Fitting a nanobody to a DUF1934 domain, edit by edit

The target is a DUF1934 domain-containing protein from Oscillospiraceae, and the sequence shown may be only one domain of it. The binder is a nanobody, a single antibody domain that makes contact mostly through three loops, CDR1, CDR2 and CDR3. Every structure here, and every rise, fall or lack of change in how a design fares, is a computed estimate rather than a measurement.

Target sequence: MEKQVFINIEGSHSGPEDSYSSQTNTQGVLRLLENGYELSYEEPDDELKGCVTTLLIEDGGLVTMTRDGAYTTQMVMERGQRHVCHYATPFGDMLLGIFAKKVESSVTEDGGELLLHYTIDVNADLASSNELKITVSGQ

Starting nanobody: QVQLAESGGGLVQPGGSLRLSCSASGGSFSLMDFGWYRQAPGKQRELVASIIGYRNPRTNYADSVKGRFTISRDNVEKRVYLEMNNLKPEDTAVYYCNALYDFKFYWGQGTQVTVSS

A model of the two together, with the target as the first chain:
């Protein structure tokens, strides 16, 4: 099963000396999988045309965020666990630690919410604290 | 929704200097990494300088500009600079500010640098 959906993304990103909150509305595709859901949407950056963000939301509470464009990254979020992310960039590749404090989903074939609280570190030095609330609704 | 705006381009004689500036808004500046790219007519966009990190940033330069160009960031004014010295005709290009933020790339609209007698 696959359907077009509206997506609202509310984000808060906290760095060493500042923070920023944002809200974005976009459209994407919600797919029912055997063990969860897949949400995908194009990023609104026209110069990176075809940059697609995919959220694989598994029934067991694992969320994998993949960005596919000029460069591919995959961030695995599992409550209470630290996962290493290979972050490919034009400036060089980095190894990031992703530690999820909260991974909560009410997403079904009818939509719902995904709430993510996670930190990013570089060699165990805290780089950012992030909160995302992703709301999926039918068209 | 990061927005980048370049300024400081122009016409300069060989051996001259220019300072490019890029302002960044719409995100947490402390979490942004930056680069300067350039694109000459008929060529691909190339990375000329990058600055990664906030408090103890690491810089990198293309071999063609090393020793002549300096990238820096002003964390108070939330600006990134490219100081270009000893400019050569082959430095003629549109220069683009680029930011990495939240695993996404953001680009400015570019500023023209022309090095000509």
């Amino acid at each position: 099963m696959e359907k077009q959906v509206f997506i609202n993304i509310e984000g808060s990103h906290s760095g060493p000396e500042d923070s920023y909150s944002s809200q974005t509305n976009t459209q994407g595709v919600l797919r029912l999988l055997e063990n969860g859901y897949e949400l995908s949407y194009e990023e609104p950056d026209d110069e990176l045309k075809g940059c697609v963000t995919t959220l694989l939301i598994e029934d067991g509470g694992l969320v994998t965020m993949t960005r596919d464009g000029a460069y591919t990254t995959q961030m695995v979020m599992e409550r209470g666990q630290r996962h290493v992310c290979h972050y490919a960039t034009p400036f060089g590749d980095m190894l990031l630690g992703i530690f999820a404090k909260k991974v909560e989903s009410s997403v079904t074939e009818d939509g719902g919410e995904l709430l993510l609280h996670y930190t990013i570190d570089v060699n165990a030095d805290l780089a950012s604290s992030n909160e995302l609330k992703i709301t999926v609704s039918g068209q | 929704q990061v927005q980048l705006a370049e300024s400081g381009g122009g016409l300069v004689q060989p051996g001259g200097s220019l300072r490019l500036s890029c302002s960044a808004s719409g995100g947490s500046f402390s979490l942004m990494d930056f680069g300067w790219y350039r694109q000459a007519p008929g060529k691909q966009r190339e990375l000329v300088a990058s600055i990664i990190g906030y408090r103890n940033p690491r810089t990198n330069y293309a071999d063609s500009v090393k020793g002549r160009f300096t990238i820096s960031r002003d964390n108070v004014e939330k600006r990134v600079y490219l100081e270009m010295n000893n400019l050569k005709p082959e430095d003629t290009a549109v220069y683009y500010c680029n930011a990495l933020y939240d695993f996404k790339f953001y680009w400015g609209q570019g500023t023209q640098v022309t090095v000509s007698s």

Residues are numbered sequentially along each chain as shown, not by an antibody scheme.

The site on the target is mostly strands, with a few loops at its edge. It mixes greasy and aromatic residues (Y87, F91, L96, I120) with an acidic stretch around E17 and D18. In the starting model, the binder's CDR1 lies by that stretch, with S30 against P16 and hydrogen-bonded to D18, and L31 against H13, G15 and S128. CDR2 brings Y54 and R55 to E17. CDR3 sets L100 on T89 and F91, and F103 among R67, M75, Y87, L96 and I120. The target's F91 is a hub, touched by all three loops.

The first mutant is D33R, in CDR1. It is predicted to be deleterious, so the starting nanobody remains the working design. D33 rests against the target's F91. The model gives no reliable placement for R33, so its new contacts are unknown. The edit swaps a short acidic side chain for a long basic one, and that change of size and charge probably suits the spot poorly.

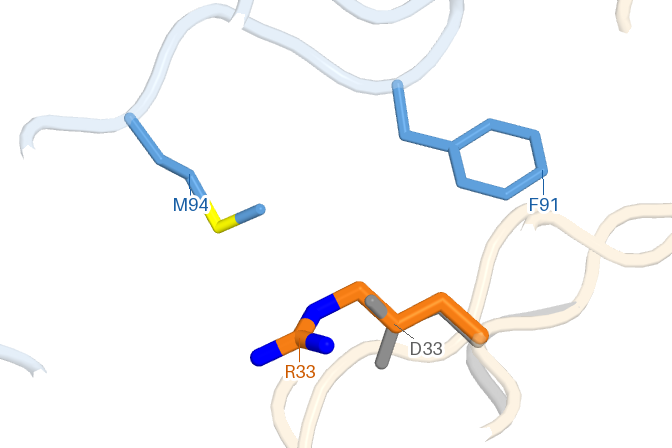
D33R, with the old side chain in gray, the new one in orange and the target's F91 and M94 in blue, laid onto the earlier design's pose. Throughout, dashed lines are the polar contacts of just the one model drawn; only those that persist from model to model count as bonds in the text.

Next comes S30K, also in CDR1. This mutant is predicted to destabilize the complex by a wide margin, and it is set aside. S30 is small, sits against P16 and hydrogen-bonds to D18 through both its backbone and its side chain. K30 has no dependable position in the model. A positive charge near D18 might sound attractive, so the likelier problem is the length of lysine where a small residue fits.

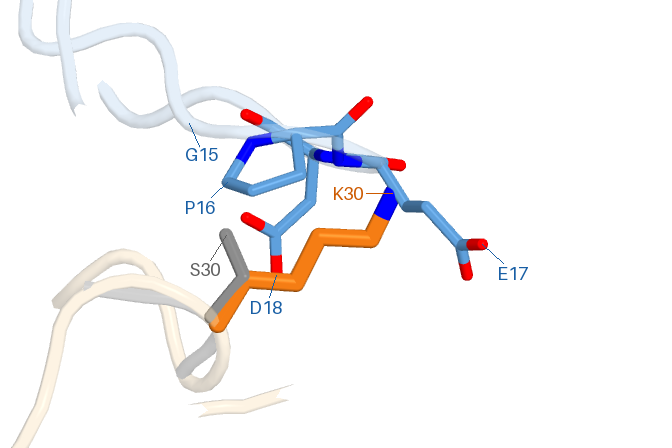
S30K beside the target's G15, P16, E17 and D18, laid onto the earlier design's pose.

The third mutant combines I52L and R55A in CDR2 with Y101I and F105L in CDR3. Together they are predicted to be deleterious, and the working design stays unchanged. Before the edits, I52 touches F91, R55 forms a salt bridge with E17, Y101 only grazes H13 and Y20, and F105 lies on Y71 and P90. The edits remove one charge and two aromatic rings, which may weaken the fit, but the model is too uncertain to show which loss matters.

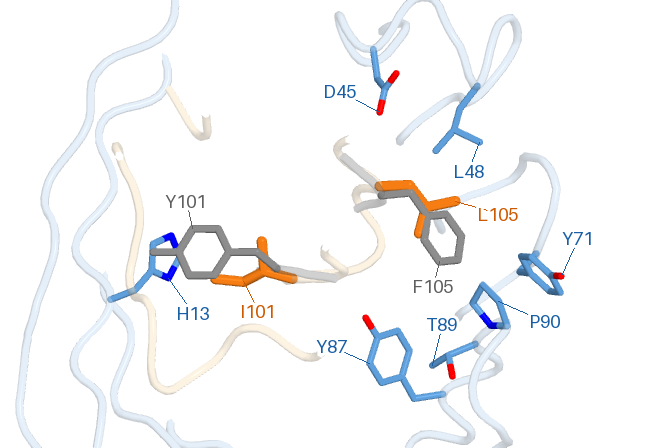
F105L and Y101I near the target's H13, D45, L48, Y71, Y87, T89 and P90, laid onto the earlier design's pose.

Another set of four follows: D33S, R55S, L100V and F103W. This mutant is predicted to stabilize the complex, and all four edits carry forward into the working design. In CDR3, W103 keeps every contact F103 had and adds T73, while V100 still covers T89 and F91 and now reaches Y87. In CDR1, S33 makes only light contact with F91 and M94. In CDR2, S55 has no steady contact, so the salt bridge to E17 is gone. The larger aromatic surface of tryptophan is a plausible contributor, but the edits arrived together and none can claim the gain alone.

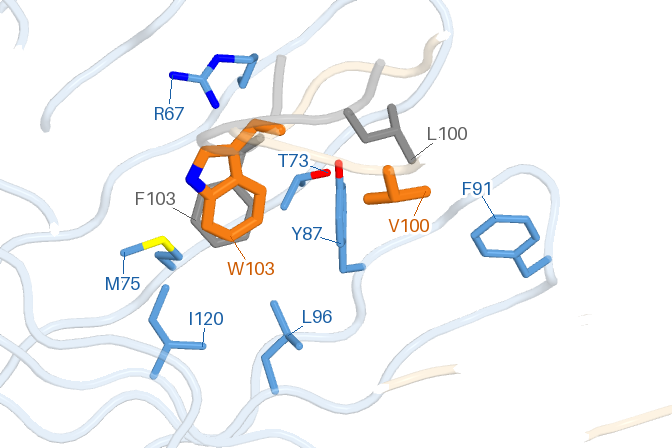
F103W and L100V among the target's R67, T73, M75, Y87, F91, L96 and I120.

S30R, F34I, S50R and I52F are the next edits, two in CDR1 and two in CDR2. The combination is predicted to be strongly deleterious and is dropped. In the working design, S30 touches P16 and hydrogen-bonds to D18 and to the backbone of E17. F34 brushes F91, S50 sits on F91, and I52 sits on M94. None of the replacements settles into a trustworthy pose. Putting two long, charged arginines where small serines were is a likely strain, though the effect can't be divided among the four.

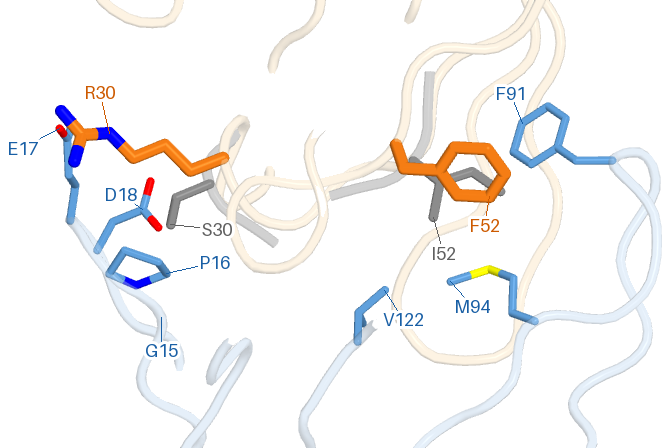
S30R and I52F near the target's G15, P16, E17, D18, F91, M94 and V122, laid onto the earlier design's pose.

The following mutant carries S30R in CDR1 with V100L, Y101A and D102N in CDR3. It is predicted to destabilize the complex severely, and the working design stands. Y101 had been packing on Y20, and D102 both packed on Y20 and hydrogen-bonded to it. V100 covered Y87, T89 and F91. The new contacts can't be read with confidence. Alanine gives up the whole aromatic ring of Y101, which may hurt, but S30R is present too and the blame stays shared.

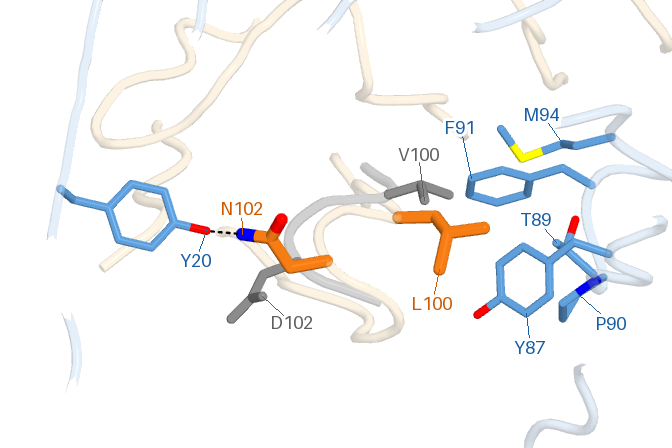
V100L and D102N near the target's Y20, Y87, T89, P90, F91 and M94.

Now S50I in CDR2 is joined by A99M, Y101L and D102V in CDR3. The prediction is again strongly deleterious, and nothing carries forward. S50 sits on F91, A99 barely meets it, and Y101 and D102 both engage Y20. The modelled pose is unreliable after the change. One probable cost is polarity, since valine's side chain can't replace the hydrogen bond that D102 makes to Y20, but this set doesn't isolate that loss.

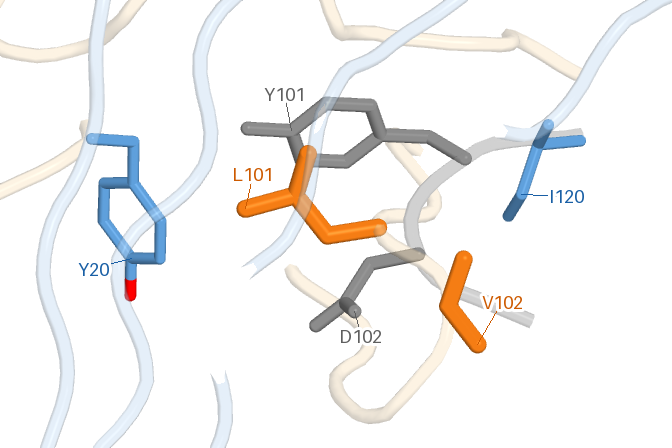
D102V and Y101L near the target's Y20 and I120.

A single edit in CDR1 comes next: S33E. It is predicted to be beneficial, and E33 joins the working design. Where S33 merely grazed F91 and M94, E33 packs against both. Elsewhere, S30 gains contact with E17 and the backbone of I52 hydrogen-bonds to N123, while Y54 loses its hydrogen bond to E17 and Y37 loses its contact with F91. The longer side chain probably helps by covering more of F91 and M94.

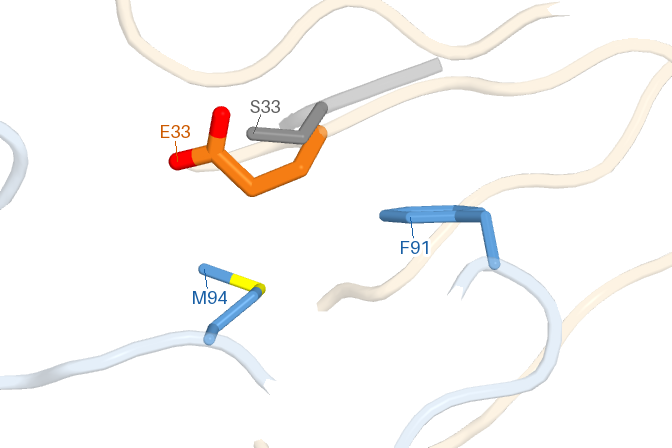
S33E beside the target's F91 and M94.

G35L is also in CDR1. This mutant is predicted to be highly deleterious and is rejected. G35 has no side chain and only skims F91. L35 can't be placed with confidence, and the simplest inference is that there is little room for its bulk.

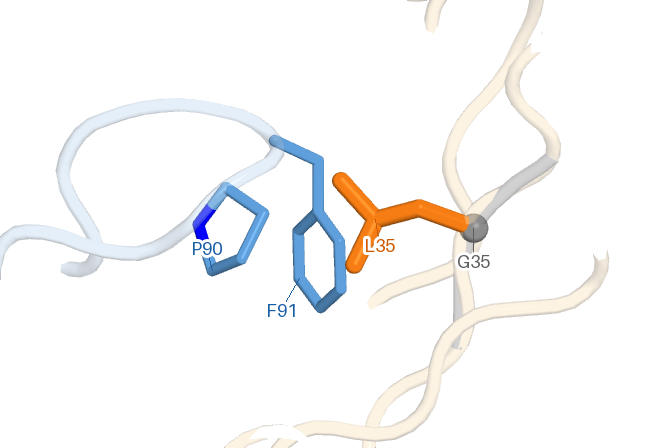
G35L near the target's P90 and F91, laid onto the earlier design's pose.

F29M trades one greasy CDR1 residue for another. The model predicts a large destabilization, so F29 stays. The direct contact looks the same, because the backbone at position 29 still hydrogen-bonds to D18. The differences are in its neighbors: S30 loses its contacts with E17 and E33 loses its packing on F91, though Y54 regains a hydrogen bond to E17. Perhaps the aromatic ring of F29 helps hold CDR1 in place, which a flexible methionine would do less well.

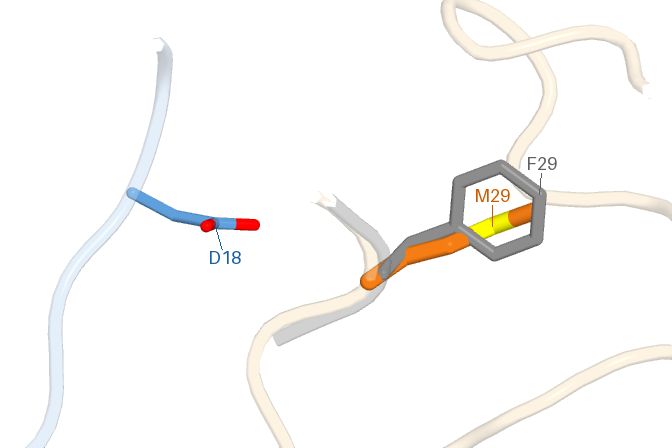
F29M near the target's D18.

The next mutant changes S30M, L31S and E33M in CDR1 and I52T in CDR2. It is predicted to be strongly deleterious, and the working design is kept. The edits touch a busy region: S30 meets P16, E17 and D18, L31 packs on G15, Y20 and S128, E33 covers F91 and M94, and I52 also lies on F91 and M94. No reliable pose emerges. Two greasy residues become small polar ones, which likely costs packing, but the shares can't be separated.

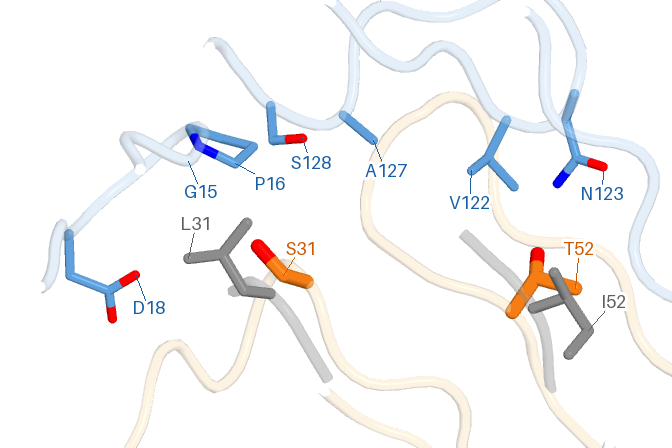
L31S and I52T near the target's G15, P16, D18, V122, N123, A127 and S128, laid onto the earlier design's pose.

S30R, R58K, V100L and D102N are tried together, spanning all three loops. The outcome is predicted to be far worse than the working design, which carries on unchanged. R58 had been packing on N123, S30 bonding to D18 and the backbone of E17, V100 covering Y87, T89 and F91, and D102 bonding to Y20. Their replacements have no dependable contacts. R58K keeps its positive charge and D102N stays polar, so the bulky, charged S30R is a reasonable suspect, not a proven one.

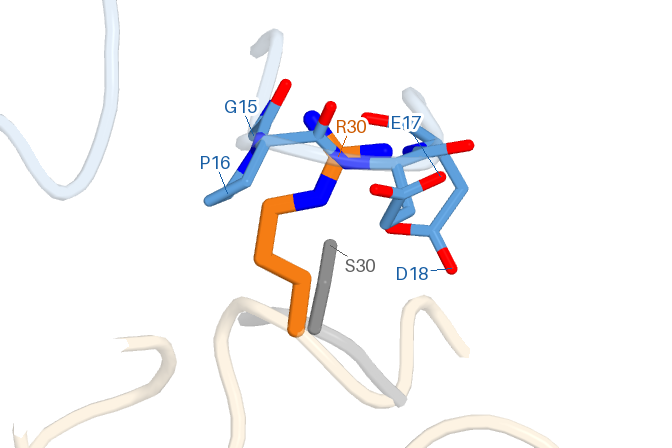
S30R near the target's G15, P16, E17 and D18, laid onto the earlier design's pose.

In CDR2, Y54D replaces a large aromatic residue with a short acidic one. It is predicted to destabilize the complex strongly and is discarded. Y54 packs on P16 and E17, whereas D54 has no settled pose. The loss of the ring, plus a negative charge brought near the acidic E17, offers a likely explanation.

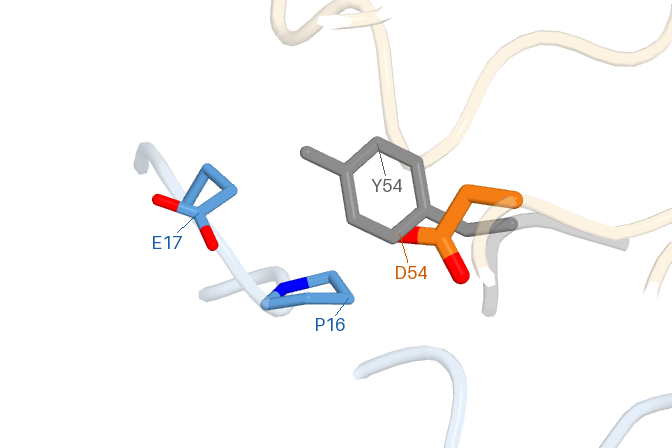
Y54D near the target's P16 and E17, laid onto the earlier design's pose.

V100L, now alone, restores the leucine that the starting nanobody had in CDR3. It is predicted to be beneficial, and L100 enters the working design. Its own partners are unchanged: Y87, T89 and F91. The pose shifts, with S28 gaining contact with G15 and hydrogen bonds to the backbones of E17 and D18, while S30 loses P16 and Q1 loses its hydrogen bond to E47. Leucine's slightly larger greasy side chain may fill the spot better, but the contact list doesn't settle the matter.

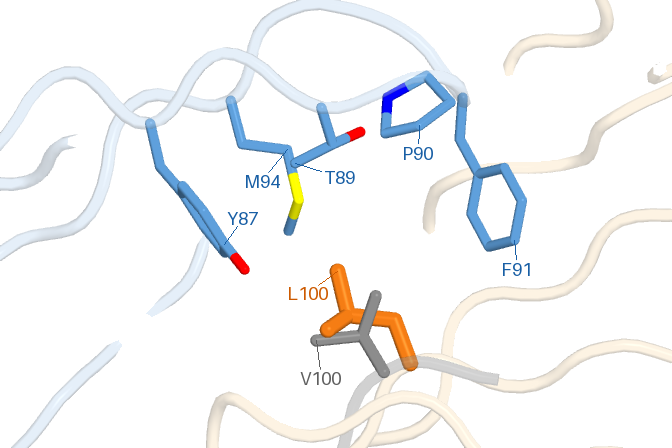
V100L near the target's Y87, T89, P90, F91 and M94.

L31T puts a smaller, more polar residue in CDR1. It is predicted to be strongly deleterious, so L31 remains. L31 packs on P16, L126 and S128, and T31 keeps only S128. The pose shifts again, and E33 loses its contact with M94. Losing greasy surface against P16 and L126 is the probable cost.

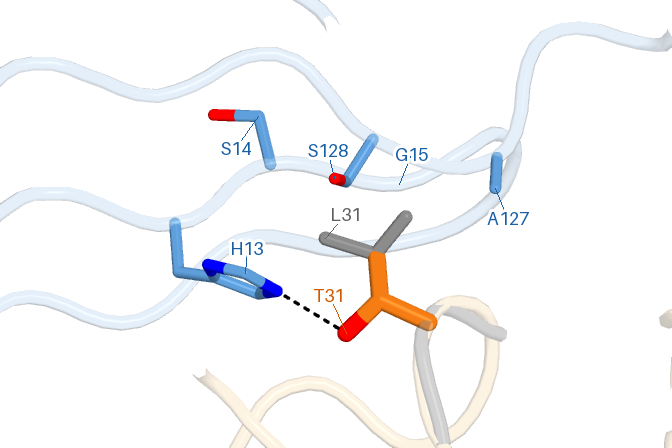
L31T near the target's H13, S14, G15, A127 and S128, with the old binder laid onto the new pose.

The best design overall is therefore the one reached with V100L. It differs from the starting nanobody by D33E, R55S and F103W, and is predicted to stabilize the complex by a large margin over it.

Best design: QVQLAESGGGLVQPGGSLRLSCSASGGSFSLMEFGWYRQAPGKQRELVASIIGYSNPRTNYADSVKGRFTISRDNVEKRVYLEMNNLKPEDTAVYYCNALYDWKFYWGQGTQVTVSS

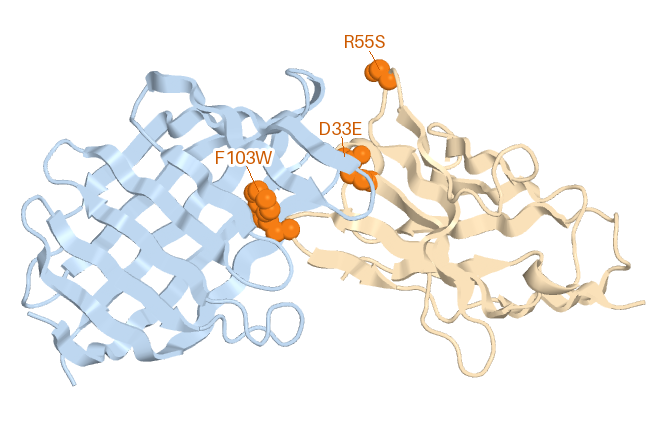
The whole complex, with the target in pale blue, the binder in pale orange and the side chains that differ from the start as orange spheres.

What does this target want from a binder? The predictions favor a broad aromatic residue at 103, where W103 lies among T73, M75, Y87, L96 and I120, though it arrived with other edits. They favor leucine at 100, over Y87, T89 and F91, and glutamate at 33, against F91 and M94. Leucine at 31 supplies greasy contact with P16, L126 and S128, and a polar replacement there is predicted to be costly.

Around E17 and D18, the predictions favor a small serine at 30 and advise against lysine. Arginine and methionine appeared there only in losing groups, so the case against them is weaker. Tyrosine at 54 looks better than an acid, phenylalanine at 29 better than methionine, and glycine at 35 better than a bulky leucine. The salt bridge from R55 to E17 seems dispensable, since the design improved overall without it. Y101 and D102, which meet H13 and neighboring residues in the best model, are best left alone for now, because their replacements were never tested singly.